Mutating a minibinder against a Corynebacterium thioesterase domain-containing protein

The target is a thioesterase domain-containing protein from Corynebacterium, possibly a single domain of it.

Target sequence: MDHRFGSEPITSPLTDDELEGINAVNQGLANTLGIAITYVSRDRTEGYVDVTPQHHQVTGIANGGLYCSIGETLGSIAAVAYSGAGAVGMSNYTDLLGSVEDGRIDAVALPVHTGRTTHLWRVEMYHEAKLVATTNLKLMILREGR

Starting binder: MELVEKLTVDIKTAKVKEVNGRYFAKGDDYYIEVRPDGEKFMLNVEVRRLIVRRPNGSARFYQLTEEELEEYIDSIEEAISQ

All structures and outcomes here come from computation rather than measurement.

The first mutant is Asp10→Lys/Arg53→Tyr. The binder's Asp10, in a loop, hydrogen-bonds to target His127 and lies against Glu128; its Arg53, on strand 5, forms a salt bridge with target Asp106 beside Arg104. Predicted affinity is far lower, and no reliable complex emerges. Losing these polar contacts may be responsible, though the mutations cannot be separated.

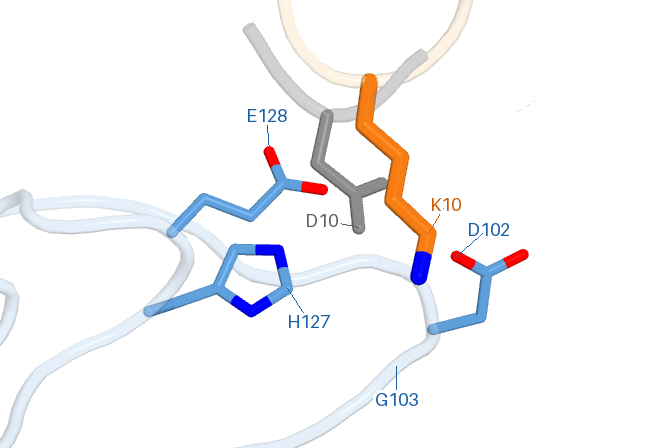
Asp10→Lys near target His127 and Glu128, with the old side chain gray, the new one orange and target residues blue. The close-ups each come from a single predicted structure, whose polar contacts are dashed; only those that persist from model to model count as bonds in the text.

Val47→Arg/Ala59→Ser, also made on the starting design, changes a loop valine resting on target Tyr126 and a strand 6 alanine grazing target Thr38, Glu46 and Asp106. This is a better predicted binder, and both mutations are kept. Arg47 reaches target Leu131, despite the positive Arg122 nearby, while Ser59 hydrogen-bonds to target Asp106. A small hydroxyl meeting a carboxylate plausibly contributes.

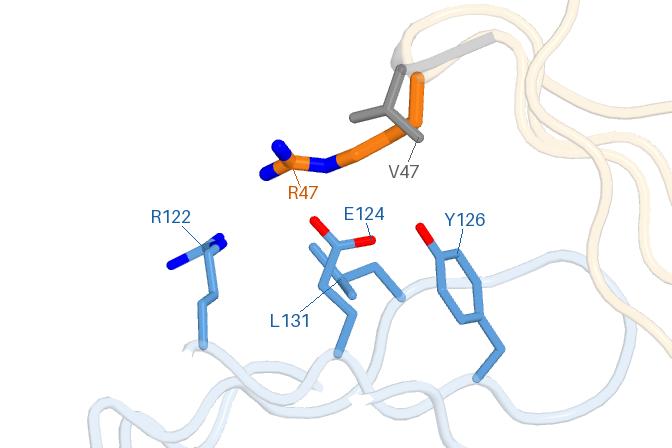
Val47→Arg among target Arg122, Glu124, Tyr126 and Leu131.

In Tyr30→Phe/Arg60→Met, the original strand 3 tyrosine touches target Ala129, and the strand 6 arginine lies against target Tyr39 while pairing with Glu46. The mutant is a much poorer predicted binder, with no dependable placement. Methionine cannot make the salt bridge, a likely cost, although the missing tyrosine hydroxyl could also matter.

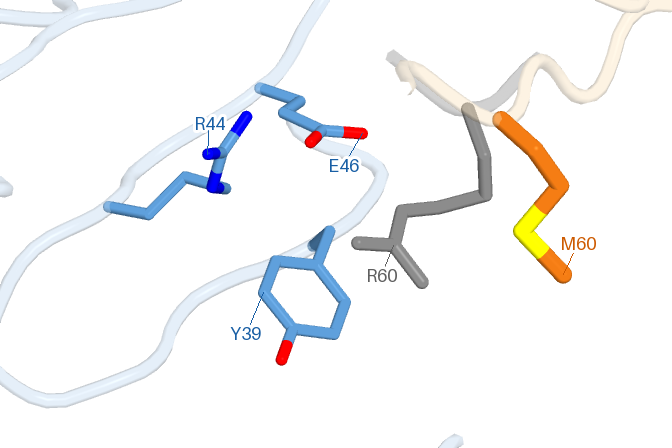
Arg60→Met, overlaid on the earlier pose, with target Tyr39, Arg44 and Glu46.

Next comes Lys40→Ile/Phe61→Gln. Lys40, on strand 4, pairs with target Glu128, and Phe61, on strand 6, nestles among target Glu46, Asp106, Ala107, Val108 and Tyr126. Predicted affinity is much lower, and the binding mode is uncertain. Glutamine probably replaces the ring poorly on this partly hydrophobic patch, but a salt bridge is removed too.

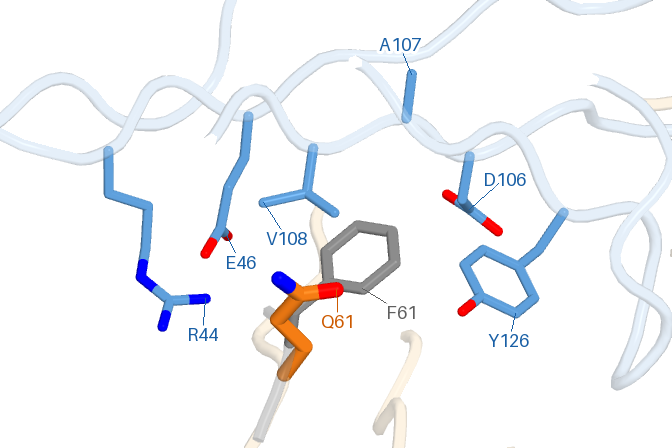
Phe61→Gln, overlaid on the earlier pose, with target Glu46, Val108 and Tyr126.

Arg47→Thr/Arg49→Tyr replaces the loop arginine touching target Leu131 and a strand 5 arginine that pairs with target Glu124 and hydrogen-bonds to Tyr126. Predicted affinity is about unchanged, so neither mutation is kept. Thr47 now hydrogen-bonds to target Tyr126, and Tyr49 lies against target Leu110 and Tyr126, perhaps offsetting the lost salt bridge.

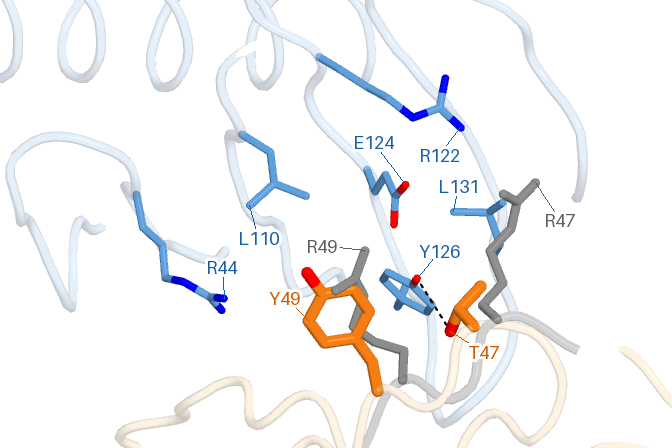
Arg47→Thr/Arg49→Tyr with target Leu110, Glu124, Tyr126 and Leu131.

Thr8→Pro/Gln63→Glu alters a loop residue touching target Glu128 and a strand 6 residue with no lasting target contact. The result is a better predicted binder and becomes the best design so far. Pro8 still touches target Glu128 and Glu63 finds no partner, so the contacts leave the gain unexplained. A stiffer loop is one possibility.

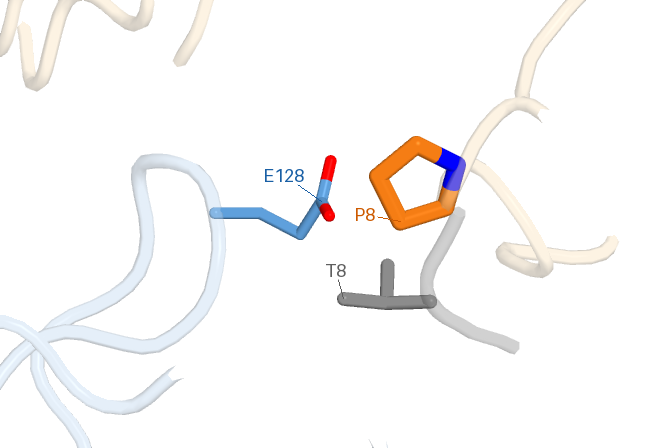
Thr8→Pro beside target Glu128, with the old binder overlaid on the new pose.

Pro8→Thr/Phe61→Asn restores the threonine beside target Glu128 and replaces the ring lying against target Val108 and Tyr126. Predicted affinity is far lower, with no trustworthy arrangement of the chains. The reversion may contribute, but a small amide probably cannot fill the space left by phenylalanine.

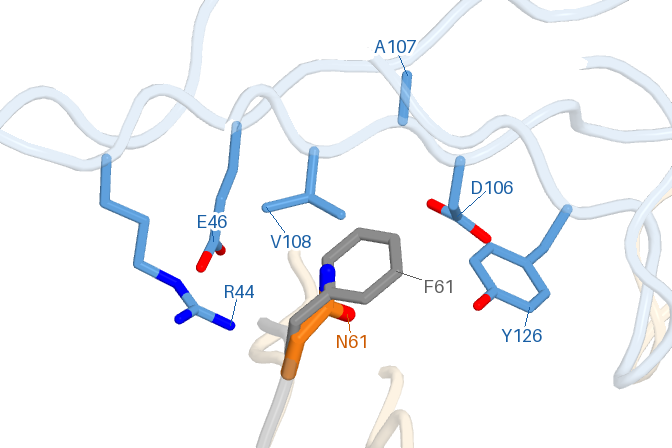
Phe61→Asn, overlaid on the earlier pose, with target Glu46, Val108 and Tyr126.

With Arg47→Val/Ile51→Val, the residues replaced are the loop arginine near target Arg122 and a strand 5 isoleucine against target Asp106 and Tyr126. This is a much poorer predicted binder. Val51 keeps both neighbours, but Val47 only grazes target Tyr126, binder Asn44 loses its packing on that ring, and the Phe61 backbone switches its hydrogen bond from target Glu46 to Arg44. The smaller side chains may together change how the binder sits.

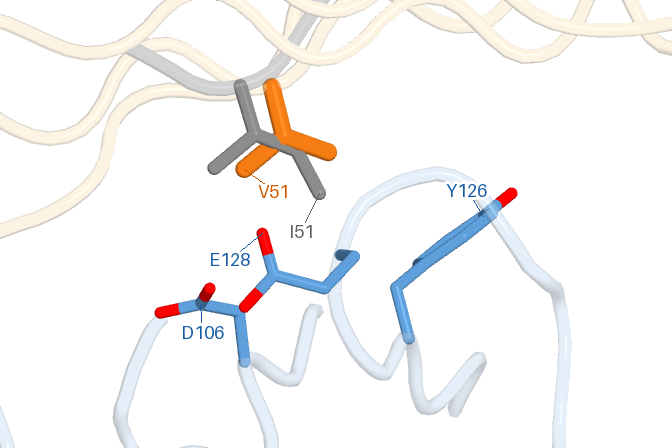
Ile51→Val with target Asp106, Tyr126 and Glu128.

Ser59→Ala/Ile80→Met follows. In the current model Ser59 only brushes target Thr38, Glu46, Arg104 and Asp106, and Ile80, in helix 2, has no stable target contact. Predicted affinity is lower. Ala59 skims the surface and Met80 stays off it. Losing the option of a hydrogen bond to target Asp106 would fit the earlier gain with serine, though neither mutant isolates it.

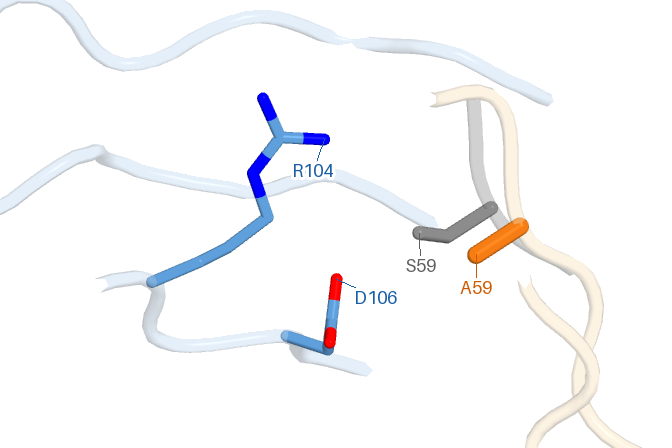
Ser59→Ala beside target Arg104 and Asp106.

Ile11→Leu/Arg49→Lys changes a loop residue grazing target Lys130 and the arginine contacting target Glu124 and Tyr126. The mutant is a comparable predicted binder and is not carried forward. Leu11 has no persistent contact, while Lys49 preserves both the salt bridge and the packing, which probably explains the tolerance.

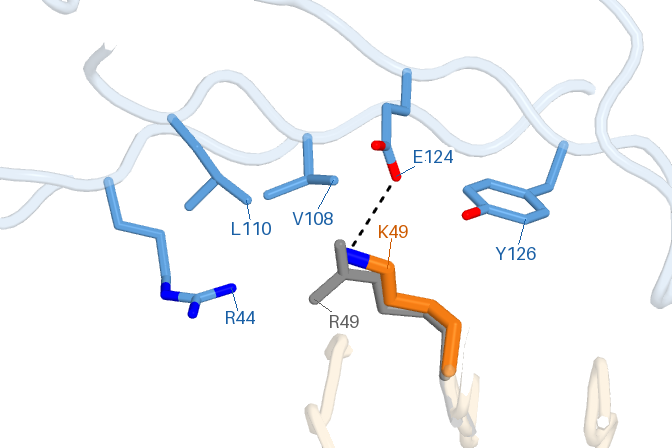
Arg49→Lys with target Glu124 and Tyr126.

Arg49→Ile/Phe61→Asn replaces that same partner of target Glu124, together with the ring spanning target Glu46, Asp106, Ala107, Val108 and Tyr126. Predicted affinity falls sharply. Ile49 still touches target Tyr126 but makes no salt bridge. Asn61 hydrogen-bonds to the backbone of target Ala107, yet no longer reaches Asp106 or Tyr126. New polar bonds apparently do not make up for the aromatic packing.

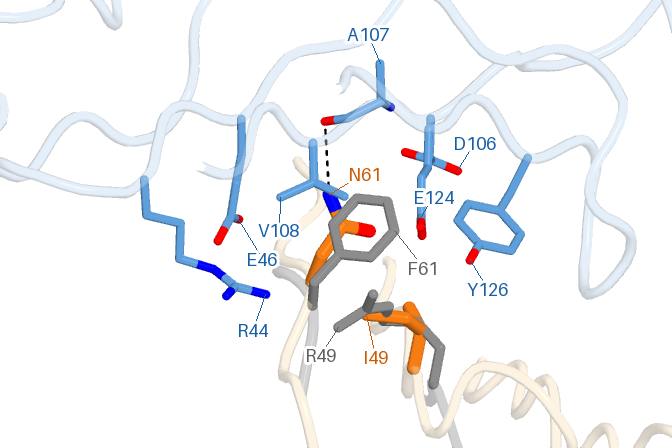
Arg49→Ile/Phe61→Asn with target Glu46, Ala107, Glu124 and Tyr126.

In Leu43→Ile/Arg49→Leu, the old strand 4 leucine just reaches target Ala129, and the arginine again contacts target Glu124 and Tyr126. Predicted affinity is essentially the same, and the best design so far stands. Ile43 remains marginal, and Leu49 rests on target Tyr126 without a salt bridge. This suggests that the charge at position 49 is dispensable, and points to Asn61 as the main problem in the previous mutant.

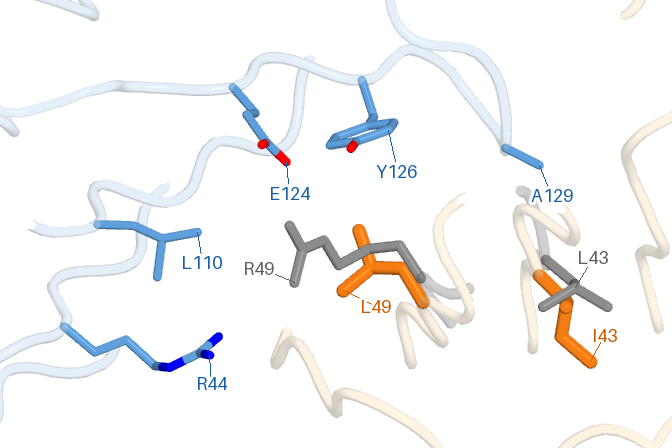
Leu43→Ile/Arg49→Leu with target Glu124, Tyr126 and Ala129.

Val4→Leu/Ser58→Ile changes residues in helix 1 and strand 6, neither in regular contact with the target. Predicted affinity is higher, and both mutations are carried forward. Leu4 remains outside the interface, whereas Ile58 now packs against target Thr38. That contact, and isoleucine's preference for strands, offer a likely explanation, although an effect of Leu4 on the fold cannot be excluded.

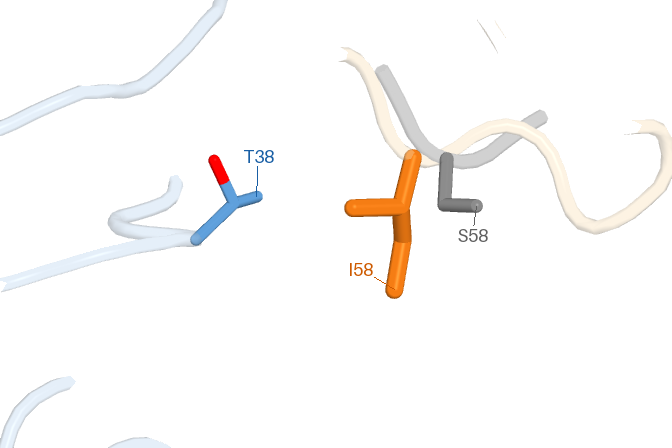
Ser58→Ile beside target Thr38.

Ile51→Met/Phe61→Asn alters two residues on adjacent strands that both lean on target Asp106 and Tyr126. It is a far poorer predicted binder and cannot be placed with confidence. Methionine's share is unknown, but the result fits the other mutants that exchange the ring for an amide.

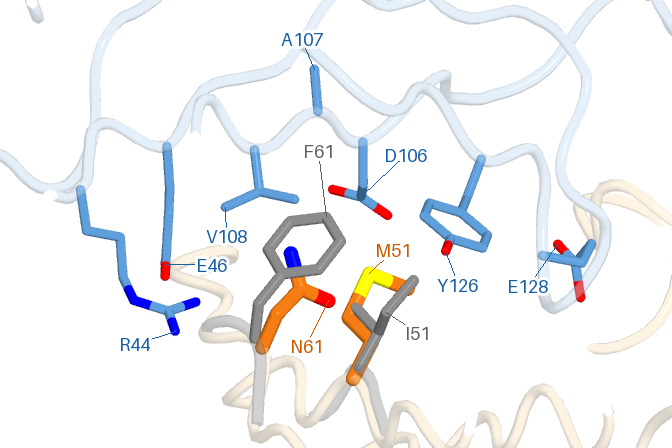
Ile51→Met/Phe61→Asn, overlaid on the earlier pose, with target Asp106, Val108 and Tyr126.

Val9→Ile/Arg60→Ile replaces a loop valine brushing target Glu128 and the arginine against target Tyr39 and Glu46. Predicted affinity is much lower, with no convincing docked structure. Since the loop change is mild, the likelier cause is that isoleucine, like methionine earlier, cannot pair with target Glu46.

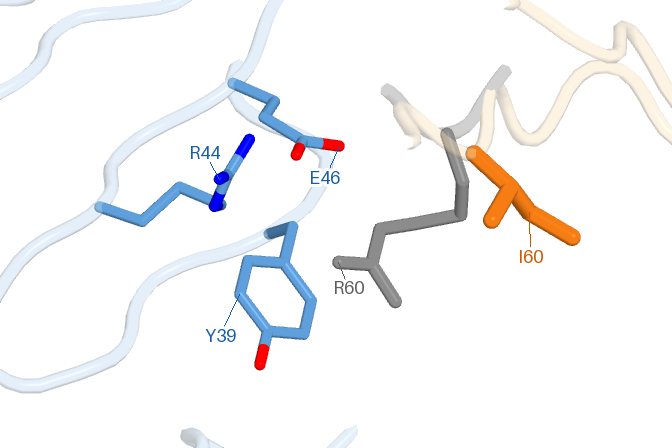
Arg60→Ile, overlaid on the earlier pose, with target Tyr39, Arg44 and Glu46.

Leu43→Gln/Gly57→Tyr changes the leucine skimming target Ala129 and a strand 6 glycine whose backbone hydrogen-bonds to target Arg104. The outcome is a much poorer predicted binder. Neither new residue holds a target contact, and binder Ile51 loses touch with target Asp106. Glycine may permit a backbone shape that tyrosine disfavors, or the polar glutamine may disturb the binder's own packing.

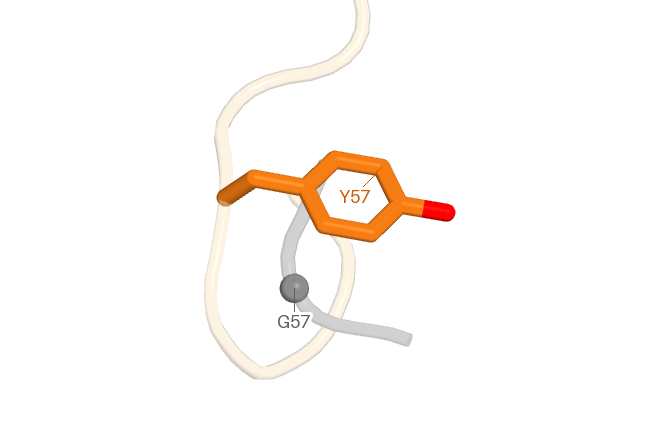
Gly57→Tyr, with the old binder overlaid on the new pose and no target residue near enough to draw.

Leu43→Trp/Ser59→Glu replaces the same leucine by target Ala129 and the serine that here hydrogen-bonds to target Asp106. Predicted affinity is far lower, and the model settles on no clear complex. Glutamate would probably be repelled by target Asp106 and Glu46, while the bulky tryptophan could also strain the binder.

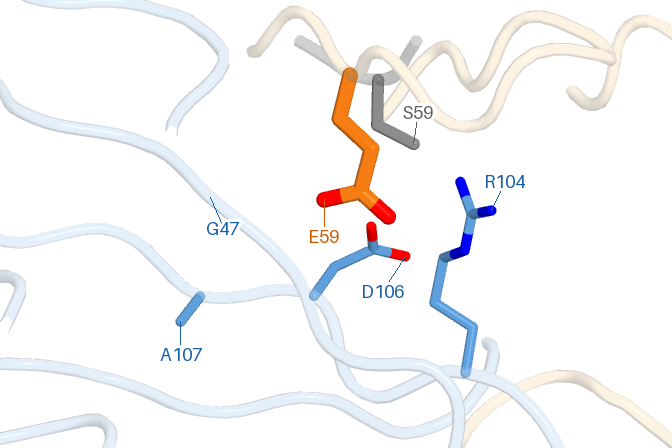
Ser59→Glu, overlaid on the earlier pose, with target Gly47, Arg104, Asp106 and Ala107.

The best design overall carries Val4→Leu/Thr8→Pro/Val47→Arg/Ser58→Ile/Ala59→Ser/Gln63→Glu. It is a far better predicted binder than the start, with a confidently modelled interface.

Final binder: MELLEKLPVDIKTAKVKEVNGRYFAKGDDYYIEVRPDGEKFMLNVERRRLIVRRPNGISRFYELTEEELEEYIDSIEEAISQ

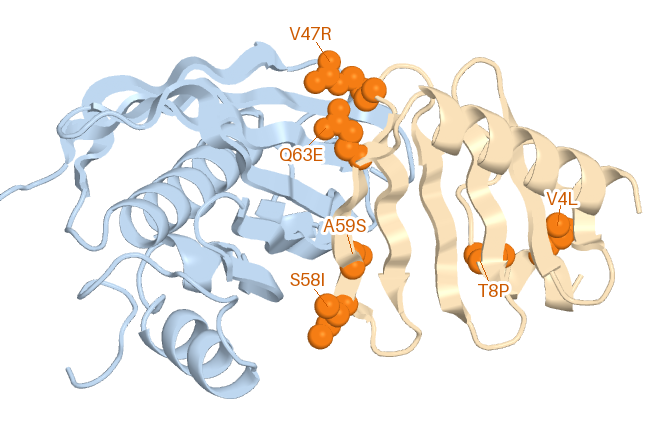
The final complex, with the target pale blue, the binder pale orange and side chains that differ from the start as orange spheres.

The predictions favor a binder that lays strands 4 to 6 across the target's strands and its Glu128–Ala129 loop. Because mutations came in pairs, each position's preference is an inference. Strand 6 appears central: an aromatic Phe61 against target Val108 and Tyr126, a positive Arg60 for target Glu46, a small hydrogen-bonding Ser59 for target Asp106, a hydrophobic Ile58 on target Thr38, and Gly57 offering its backbone to target Arg104.

Around this, the favored design packs Asn44, Arg49 and Ile51 against target Tyr126, and Tyr30, Ile32 and Met42 against target Ala129. Its Lys40, Arg47 and Arg53 form salt bridges with target Glu128, Glu124 and Asp106, respectively. Binder position 49 is permissive, accepting lysine, leucine or tyrosine, all of which retain the ring contact. The predictions argue against amides at 61, uncharged hydrophobic residues at 60, an acid at 59, a bulky residue at 57, and shortening both 47 and 51 to valine.